# Antibody variants against a CRM domain-containing protein

The target is a CRM domain-containing protein from Pseudomonadota.

Target sequence: MPVALDKTTRLSLKKQAHHLKPIVQSGAAGLSDAVLAEIDRALTDHELVKVKLVADDKAAFKADVEQACEAMDAVCVQQIGRTATLYRPNPDKGDD

Starting antibody Fv, with heavy (HC) and light (LC) chains each numbered sequentially: VH: EVQLVQSGAEVKKPGESLKISCKGSGYDFDDHFLGWVRQMPGKGLEWMGMIFPGIDYKRYSPSFQGQVTISADKSITTAYLQWSSLKASDTAMYYCARWKSEEKFSYYDPWGQGTLVTVSS VL: DIVMTQTPLSSPVTLGQPASISCRSSQSLLLSNGDTSLSWLQQRPGQPPRLLIYKLSNRASGVPDRFSGSGAGTDFTLKISRVEAEDVGVYYCMQAKKRSATFGGGTKVEIK

This is the structural model for those sequences.
């Protein structure tokens, strides 16, 4: 199941997203397995990730974001233009 | 033709190490997930984990985390499954399979022929 | 994890007669685009699994039309309209909604 966010957590994540630069970017092939693997790794490493996706129109972009979230058990916190901020908590993440 | 060819059957004793291989050909090895599946004698299929060789990204089933190591060598398009210390309960058939994505859904195709690992005193 | 439950465990069938295999998932396999992320695998004796049906009802290349998949939400069915000798084996449902795929326990089809 995708992670559920309360209002306070969602607002905090949106605020954090303002500081992020896209660290995963799709190319002409769109949401390929390579792009999905990069998003999966980035979510594991960082929990909150901004992605930039190449899409023909807004509907295609939204569909790609939904696909990525379903595949990764992630939540889309924010969409601005052709960027989306995704969140997936990693309980094992942290200093050891 | 897309093929996954696995290393031959292994007979081992408890406590020994083992590394089995799965060589892919006929497709872009670096750009697809490759998964490992266990089938214990007379039992069903169990997903063990997967690797995306292009960025050396791997994920494990919780049941297998810390029990095995998944790796790949892109230069020879080969994935590996490795145990540092085998147990009798590791006796099983092990399959590799390519994760194929098509129009936003995915499935495993093709499958390797399997590697039988027998662990006994 | 999404749990996949198959029934029956064994399905002995007379040659030429139909077989029906059920699979239930612990959560919906419906994707946001309306597709259902359910596949069926066939494992003939002594062989690796092979893809039979993907996306609920689509036959993989080379799969005869006597195989059909159907269902919705959490309940799925694989049907073989007329069982042939080559259909002997174990059939597995598989979900791929999550990247950590899970399999049903398998249903053995055999000729009685």
């Amino acid at each position: 199941m995708p992670v559920a966010l309360d209002k306070t957590t969602r607002l905090s994540l949106k605020k954090q997203a303002h500081h992020l630069k896209p660290i995963v970017q799709s190319g002409a092939a769109g949401l390929s397995d390579a792009v999905l693997a990069e998003i999966d790794r980035a979510l594991t490493d960082h929990e909150l990730v901004k992605v930039k996706l190449v899409a023909d129109d807004k509907a295609a972009f939204k569909a790609d974001v939904e696909q990525a979230c379903e595949a990764m058990d992630a939540v889309c916190v924010q969409q601005i233009g052709r960027t989306a901020t995704l969140y997936r908590p990693n309980p094992d993440k942290g200093d050891d | 033709e897309v093929q996954l060819v696995q290393s031959g059957a292994e007979v081992k004793k408890p406590g020994e190490s083992l590394k089995i291989s799965c060589k892919g050909s006929g497709y872009d090895f670096d750009d697809h997930f490759l998964g490992w599946v266990r089938q214990m004698p007379g039992k069903g299929l169990e997903w063990m984990g997967m690797i995306f060789p292009g960025i050396d990204y791997k994920r494990y089933s919780p049941s297998f985390q810390g029990q095995v190591t998944i790796s790949a060598d892109k230069s020879i398009t080969t994935a590996y499954l490795q145990w540092s210390s085998l147990k009798a309960s590791d006796t099983a058939m092990y399959y590799c399979a390519r994760w194929k994505s098509e129009e936003k859904f995915s499935y495993y195709d093709p499958w390797g022929q399997g590697t039988l690992v027998t662990v006994s005193s | 994890d999404i749990v996949m439950t198959q029934t029956p465990l064994s399905s002995p069938v007379t040659l030429g007669q139909p077989a029906s295999i059920s699979c239930r998932s612990s959560q919906s396999l419906l994707l946001s685009n309306g597709d259902t992320s359910l596949s069926w695998l066939q494992q003939r004796p002594g062989q690796p699994p092979r893809l039979l049906i993907y996306k609920l009802s689509n036959r993989a290349s080379g799969v005869p039309d006597r195989f059909s998949g159907s269902g919705a939400g959490t309940d799925f069915t694989l049907k073989i309209s007329r069982v042939e000798a080559e259909d002997v084996g174990v059939y597995y449902c598989m979900q791929a909604k999550k990247r950590s795929a899970t399999f049903g326990g398998g249903t053995k089809v055999e000729i009685k």

All structures and binding outcomes here are computed predictions, not measurements.

## 1. HC Ile55Met

Does HC Ile55Met sacrifice binding strength?

Yes, a great deal of predicted strength is lost. In the starting design, which is the first reference, this CDR-H2 isoleucine rests against Ala37, Glu38 and Arg41 on a target helix, and its backbone forms a hydrogen bond with Arg41.

The mutant has no reliably modelled pose, so its contacts are unknown. Methionine is longer and more flexible than isoleucine and may fit this patch poorly. The reference keeps HC Ile55.

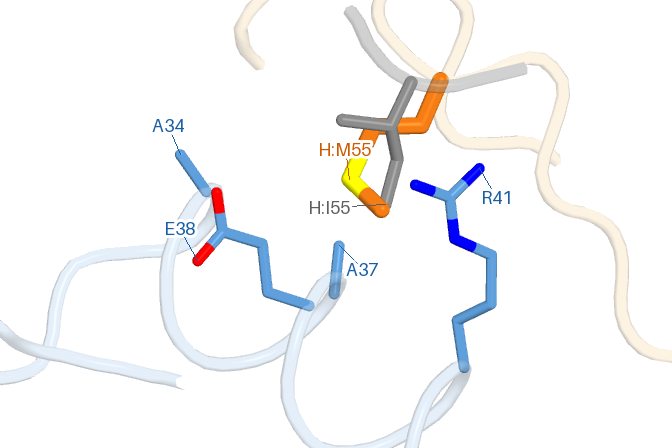
HC Ile55Met, with the old side chain in gray, the new one in orange, and target Ala34, Ala37, Glu38 and Arg41 in blue. Here and below, any dashes link polar atoms that lie close in one sampled model; the text goes by what most predictions agree on, which may be fewer bonds.

## 2. HC Ile55Leu

Does binding rise after HC Ile55Leu?

No, predicted binding falls. Leucine matches isoleucine in size and hydrophobicity but branches one carbon farther from the backbone. The complex is too uncertain to show what becomes of the contacts with target Ala37, Glu38 and Arg41, though the result suggests that shape matters here as well as nonpolar bulk. The change is dropped.

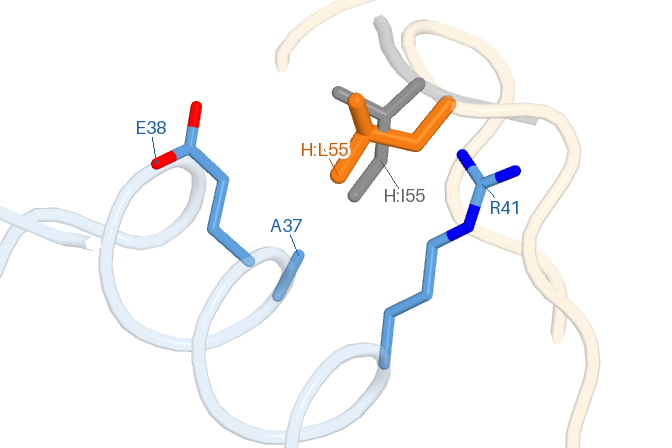
HC Ile55Leu beside target Ala37, Glu38 and Arg41.

## 3. HC Ser101His

Does the antibody bind the target better with HC Ser101His?

No, it is predicted to bind worse. In the reference, this CDR-H3 serine forms a hydrogen bond with target Asp33. Histidine can also make hydrogen bonds, but its ring may be too large to take the place of a small hydroxyl. That remains an inference, because the mutant cannot be placed on the target with confidence. The serine stays.

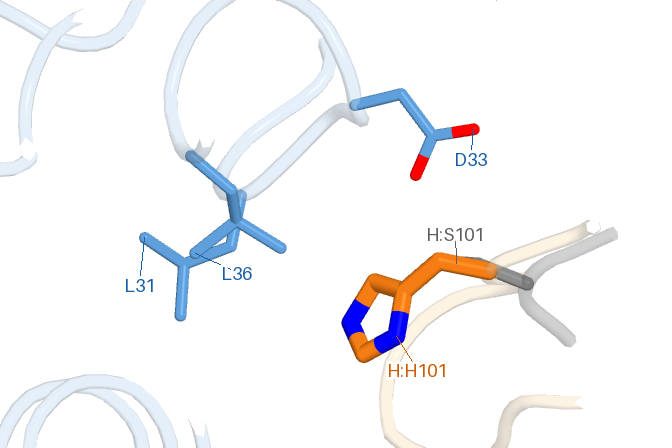
HC Ser101His with target Leu31, Asp33 and Leu36.

## 4. HC Ile55Val

In which direction, if any, does binding move for the HC Ile55Val mutant?

Downward: predicted binding deteriorates sharply. Valine keeps isoleucine's branch next to the backbone but is one carbon shorter, so it may cover less of target Ala37, Glu38 and Arg41. There is no dependable pose to confirm this. Taken with methionine and leucine, the result suggests that the site needs both the reach and the branching of isoleucine. The starting design is still the reference.

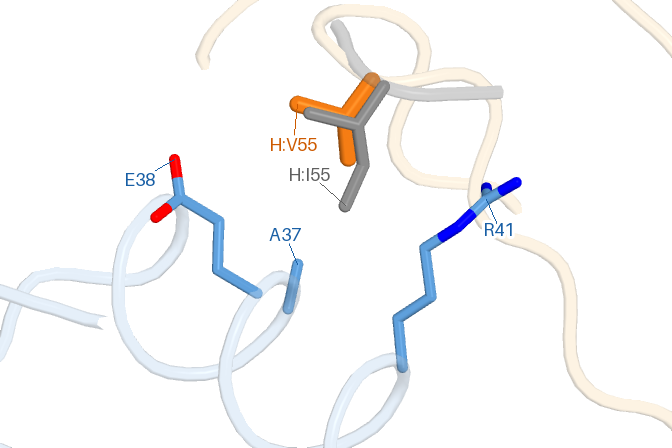
HC Ile55Val next to target Ala37, Glu38 and Arg41.

## 5. HC Lys104Tyr

Does HC Lys104Tyr confer improved recognition of the target?

Yes, predicted recognition improves greatly. The lysine in CDR-H3 lies against target Gln67 alone. Tyrosine spreads across Ala63, Asp64 and Gln67 on that helix, forms hydrogen bonds with the side chain and backbone of Asp64, and bonds to Gln67 through its own backbone. Its broad ring and polar tip probably suit this partly nonpolar, partly acidic surface better than a flexible charged chain does.

Elsewhere, HC Phe33 gains contact with target Asp33, and LC Lys97 with target Glu70. LC Ser32 loses the hydrogen bond from its backbone to target Glu70 and gains one to the backbone of target Ala63. This mutant becomes the reference.

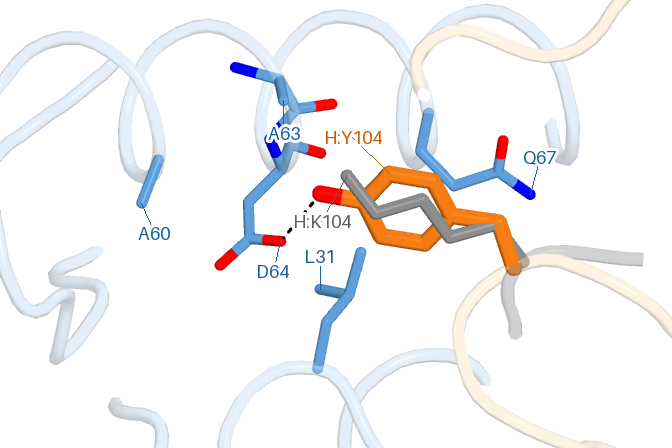
HC Lys104Tyr with target Leu31, Ala60, Ala63, Asp64 and Gln67.

## 6. HC Arg59Lys

How does HC Arg59Lys compare with the reference?

It probably matches the reference in predicted binding. At this CDR-H2 position, either residue forms a salt bridge with target Asp40 while sitting near the like charge of target Arg88. The positive charge seems to matter more than the group that carries it. The backbone of HC Tyr104 loses its hydrogen bond to target Gln67 at no evident cost. Arginine is retained.

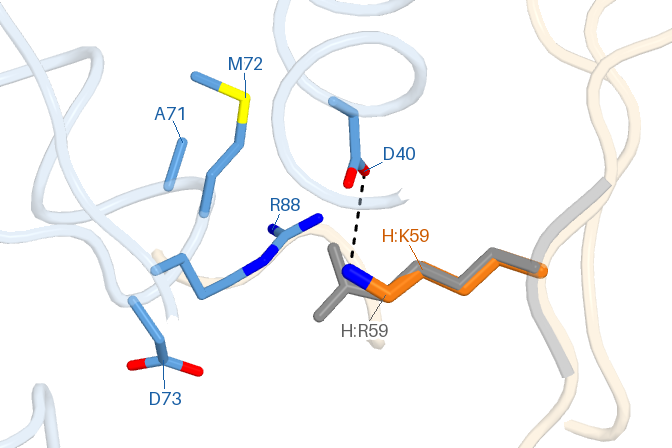
HC Arg59Lys among target Asp40, Ala71, Met72, Asp73 and Arg88.

## 7. LC Arg99Leu

Is binding strength sacrificed by LC Arg99Leu?

No, predicted strength improves. The CDR-L3 arginine forms a salt bridge with target Asp33 and touches Leu36 and Ala71. Leucine instead settles against target Asp40 and Met72, with a hydrogen bond between its backbone and that of Ala71. HC Arg59 also comes to rest against target Asp40.

A compact nonpolar side chain beside methionine, together with the main-chain bond, appears to be worth more than the lost salt bridge. The new reference carries both LC Leu99 and HC Tyr104.

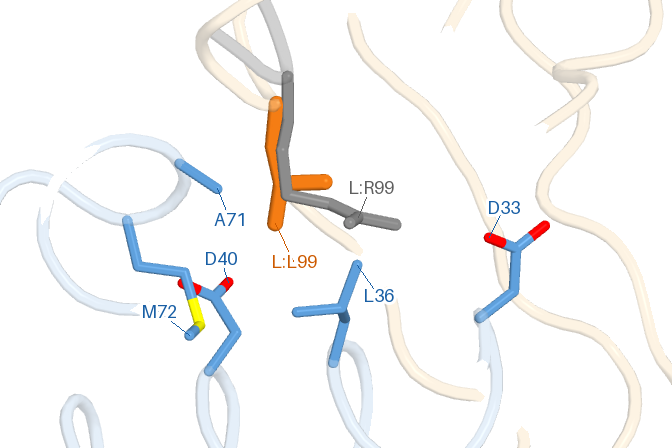
LC Arg99Leu with target Asp33, Leu36, Asp40, Ala71 and Met72.

## 8. HC Trp99Arg

After HC Trp99Arg, does binding rise?

Yes, it is predicted to rise. The CDR-H3 tryptophan only grazes target Asp33, whereas arginine forms a salt bridge with it. That aspartate lost a positive partner when LC Arg99 was replaced, and supplying one from the heavy chain plausibly explains the gain.

HC Tyr104 also reaches target Leu31, although its backbone bond to target Gln67 goes. The packing of HC Arg59 against target Asp40 is lost too, as is the bond from LC Ser32 to the backbone of target Ala63. HC Arg99 is carried into the reference.

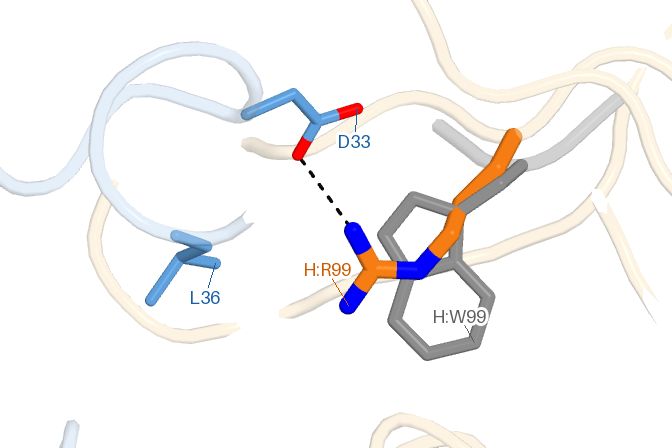
HC Trp99Arg near target Asp33 and Leu36.

## 9. HC Arg99Lys

Is the target bound better with HC Arg99Lys?

No, modelled binding is about the same. Lysine preserves the salt bridge with target Asp33, which supports the idea that this position mainly needs a positive charge on a long side chain. The reference keeps arginine.

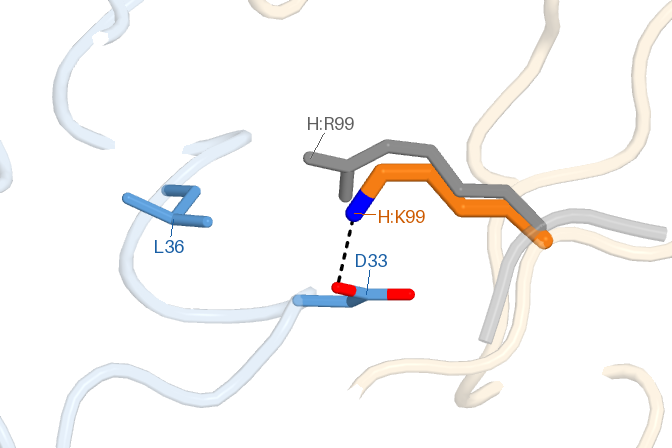
HC Arg99Lys near target Asp33 and Leu36.

## 10. HC Ile55Thr

Which way, if at all, does binding shift with HC Ile55Thr?

Downward: computed binding weakens. Threonine keeps the backbone hydrogen bond to target Arg41 but loses isoleucine's packing against Ala37, Glu38 and Arg41. LC Ser32 regains its bond to the backbone of target Ala63, which does not make up the difference.

The shorter, more polar side chain probably fails to fill the space that isoleucine occupies. The loss is smaller than with valine, but the reference has changed in between, so the two cannot be ranked directly. Isoleucine stays.

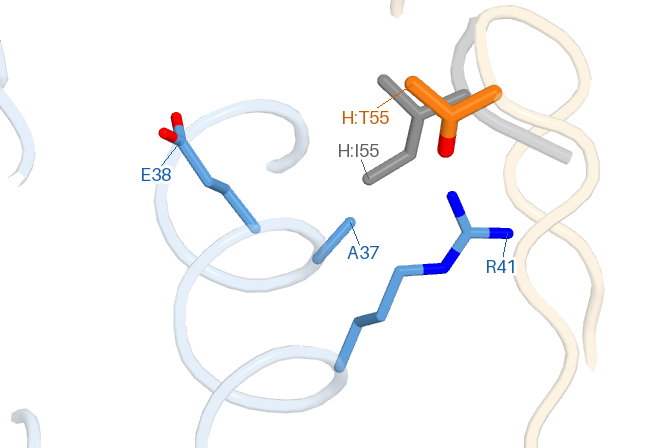
HC Ile55Thr alongside target Ala37, Glu38 and Arg41.

## 11. HC Phe33Leu

Does HC Phe33Leu improve recognition of the target?

No, recognition is expected to worsen. The CDR-H1 phenylalanine covers target Asp33 and Ala37, which lie one helical turn apart. Leucine still touches Asp33 and adds a hydrogen bond to it from its backbone, but no longer meets Ala37. The wider aromatic ring is probably what spans the turn, and it is kept.

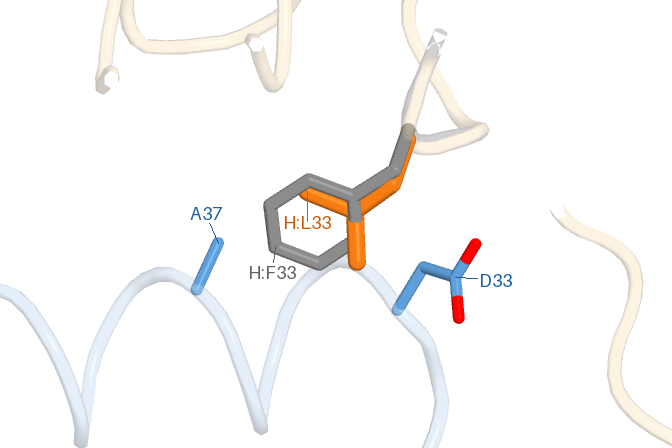
HC Phe33Leu with target Asp33 and Ala37.

## 12. HC Asp31Ile

How does HC Asp31Ile fare against the reference?

It is predicted to perform about as well. This CDR-H1 aspartate makes only glancing contact with target Asp33, and so does isoleucine. Removing a negative charge near an acidic surface might seem useful, but the position appears too peripheral for that to matter. The reference is unchanged.

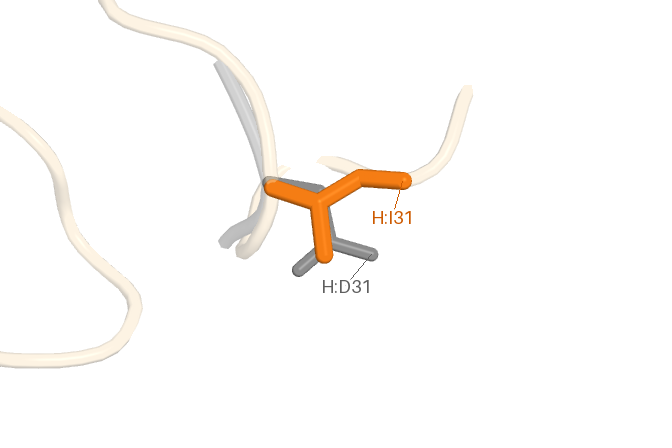
HC Asp31Ile, with no target residue close enough to be drawn.

## 13. HC Asp31Tyr

Does HC Asp31Tyr cost any binding strength?

No, predicted strength is preserved. Despite its size, tyrosine just brushes target Asp33, as the aspartate does. Unlike HC Tyr104, this ring apparently has no target surface to lie on. The change is not adopted.

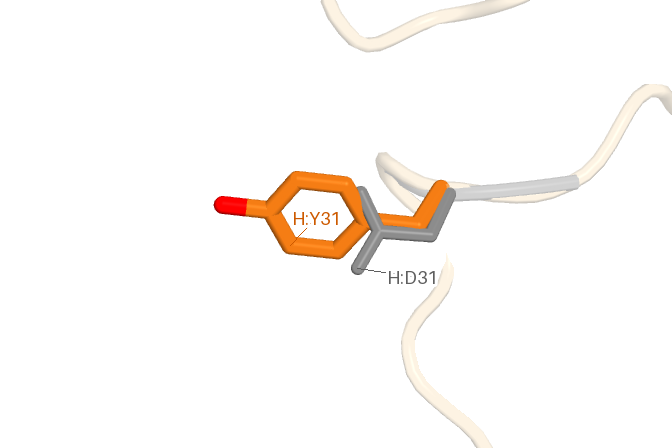
HC Asp31Tyr, with no target residue near enough to appear.

## 14. HC Asp31Glu

Does HC Asp31Glu raise binding?

No, predicted binding stays flat. Glutamate keeps the negative charge and reaches a little farther, skimming target Ala34 as well as Asp33. Acidic, aliphatic and aromatic residues all behave alike here, as would be expected at the rim of an interface. HC Asp31 remains.

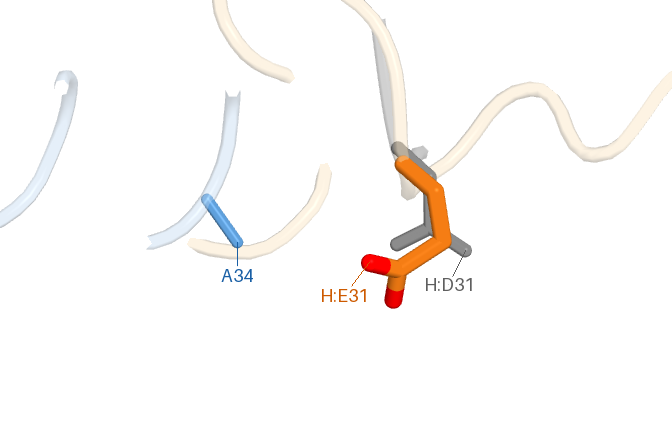
HC Asp31Glu near target Ala34.

## 15. HC His32Ala

Does the antibody bind better with HC His32Ala?

No, it binds about the same in the prediction. The CDR-H1 histidine scarcely reaches target Asp33, and alanine makes no consistent contact with the target. HC Tyr104 recovers its backbone bond to target Gln67 and loses touch with target Leu31. The histidine ring seems to contribute little, but removing it gains nothing, so the reference stands.

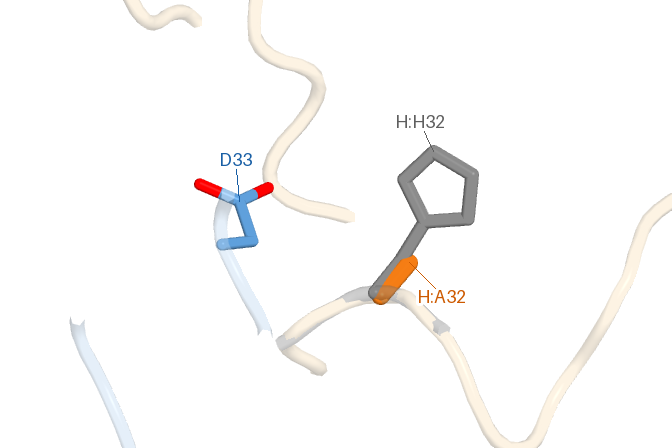
HC His32Ala near target Asp33.

## 16. LC Leu99Tyr

What is the direction of any change in binding for LC Leu99Tyr?

Downward, and by a large predicted margin. The local contacts do not explain this: tyrosine keeps leucine's packing against target Asp40 and Met72 and the main-chain bond with Ala71, and it adds packing against Ala71.

The losses appear in the heavy chain, where HC Phe33 no longer rests on target Asp33, HC Tyr57 on target Ala37, or HC Tyr104 on target Leu31. One possibility is that a longer side chain here, whether tyrosine or the original arginine, keeps the antibody from seating as well as it does with leucine. The change is dropped.

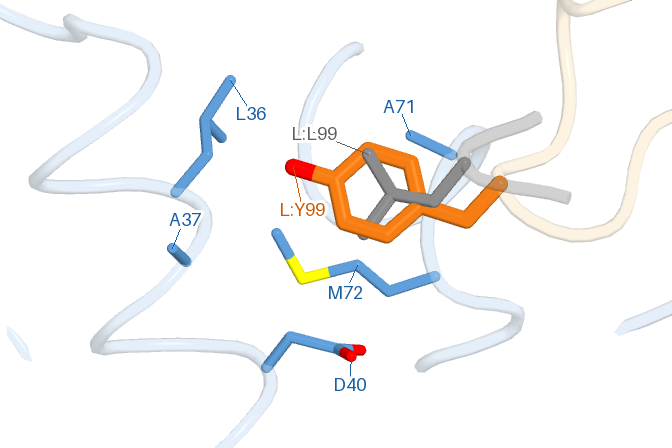
LC Leu99Tyr with target Leu36, Ala37, Asp40, Ala71 and Met72.

## The resulting design

The best design in the series is mutant 8, which combines HC Lys104Tyr, LC Arg99Leu and HC Trp99Arg. It is predicted to bind far better than the starting design.

Its sequence: VH: EVQLVQSGAEVKKPGESLKISCKGSGYDFDDHFLGWVRQMPGKGLEWMGMIFPGIDYKRYSPSFQGQVTISADKSITTAYLQWSSLKASDTAMYYCARRKSEEYFSYYDPWGQGTLVTVSS VL: DIVMTQTPLSSPVTLGQPASISCRSSQSLLLSNGDTSLSWLQQRPGQPPRLLIYKLSNRASGVPDRFSGSGAGTDFTLKISRVEAEDVGVYYCMQAKKLSATFGGGTKVEIK

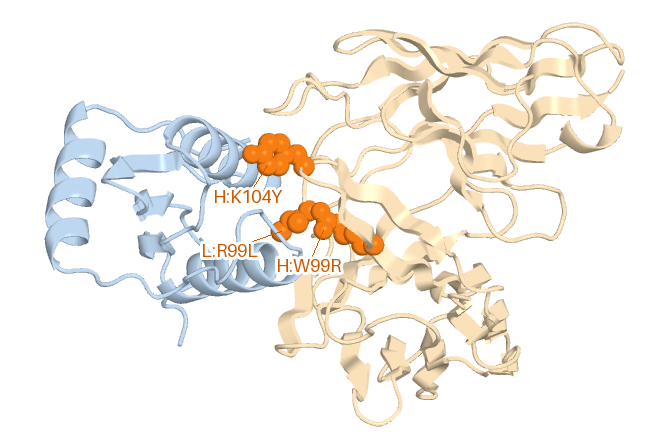
The whole final complex, with the target in pale blue, the antibody in pale orange, and the side chains that differ from the start as orange spheres.

## What this target wants from a binder

The predictions favor positive side chains placed directly against the target's acidic residues. HC Arg99 pairs with target Asp33 and HC Arg59 with target Asp40, and lysine serves about equally at either position. LC Lys97 and LC Lys98 pair with target Glu70, the latter also with Asp73, although no mutant tests them.

Along the target helix from Asp33 to Arg41, the predictions favor closely fitting shapes: isoleucine at HC 55, phenylalanine over leucine at HC 33, and a small hydrogen-bonding serine over histidine at HC 101. HC Phe52 and HC Tyr57, also untested, add aromatic packing there. Target Ala63, Asp64 and Gln67 suit a tyrosine at HC 104, the change with the largest predicted gain, while target Asp40, Ala71 and Met72 suit a compact leucine at LC 99.

The predictions argue against methionine, leucine, valine or threonine at HC 55, and against arginine or especially tyrosine at LC 99. HC 31 and HC 32 tolerate the changes tried but offer no predicted gain in binding.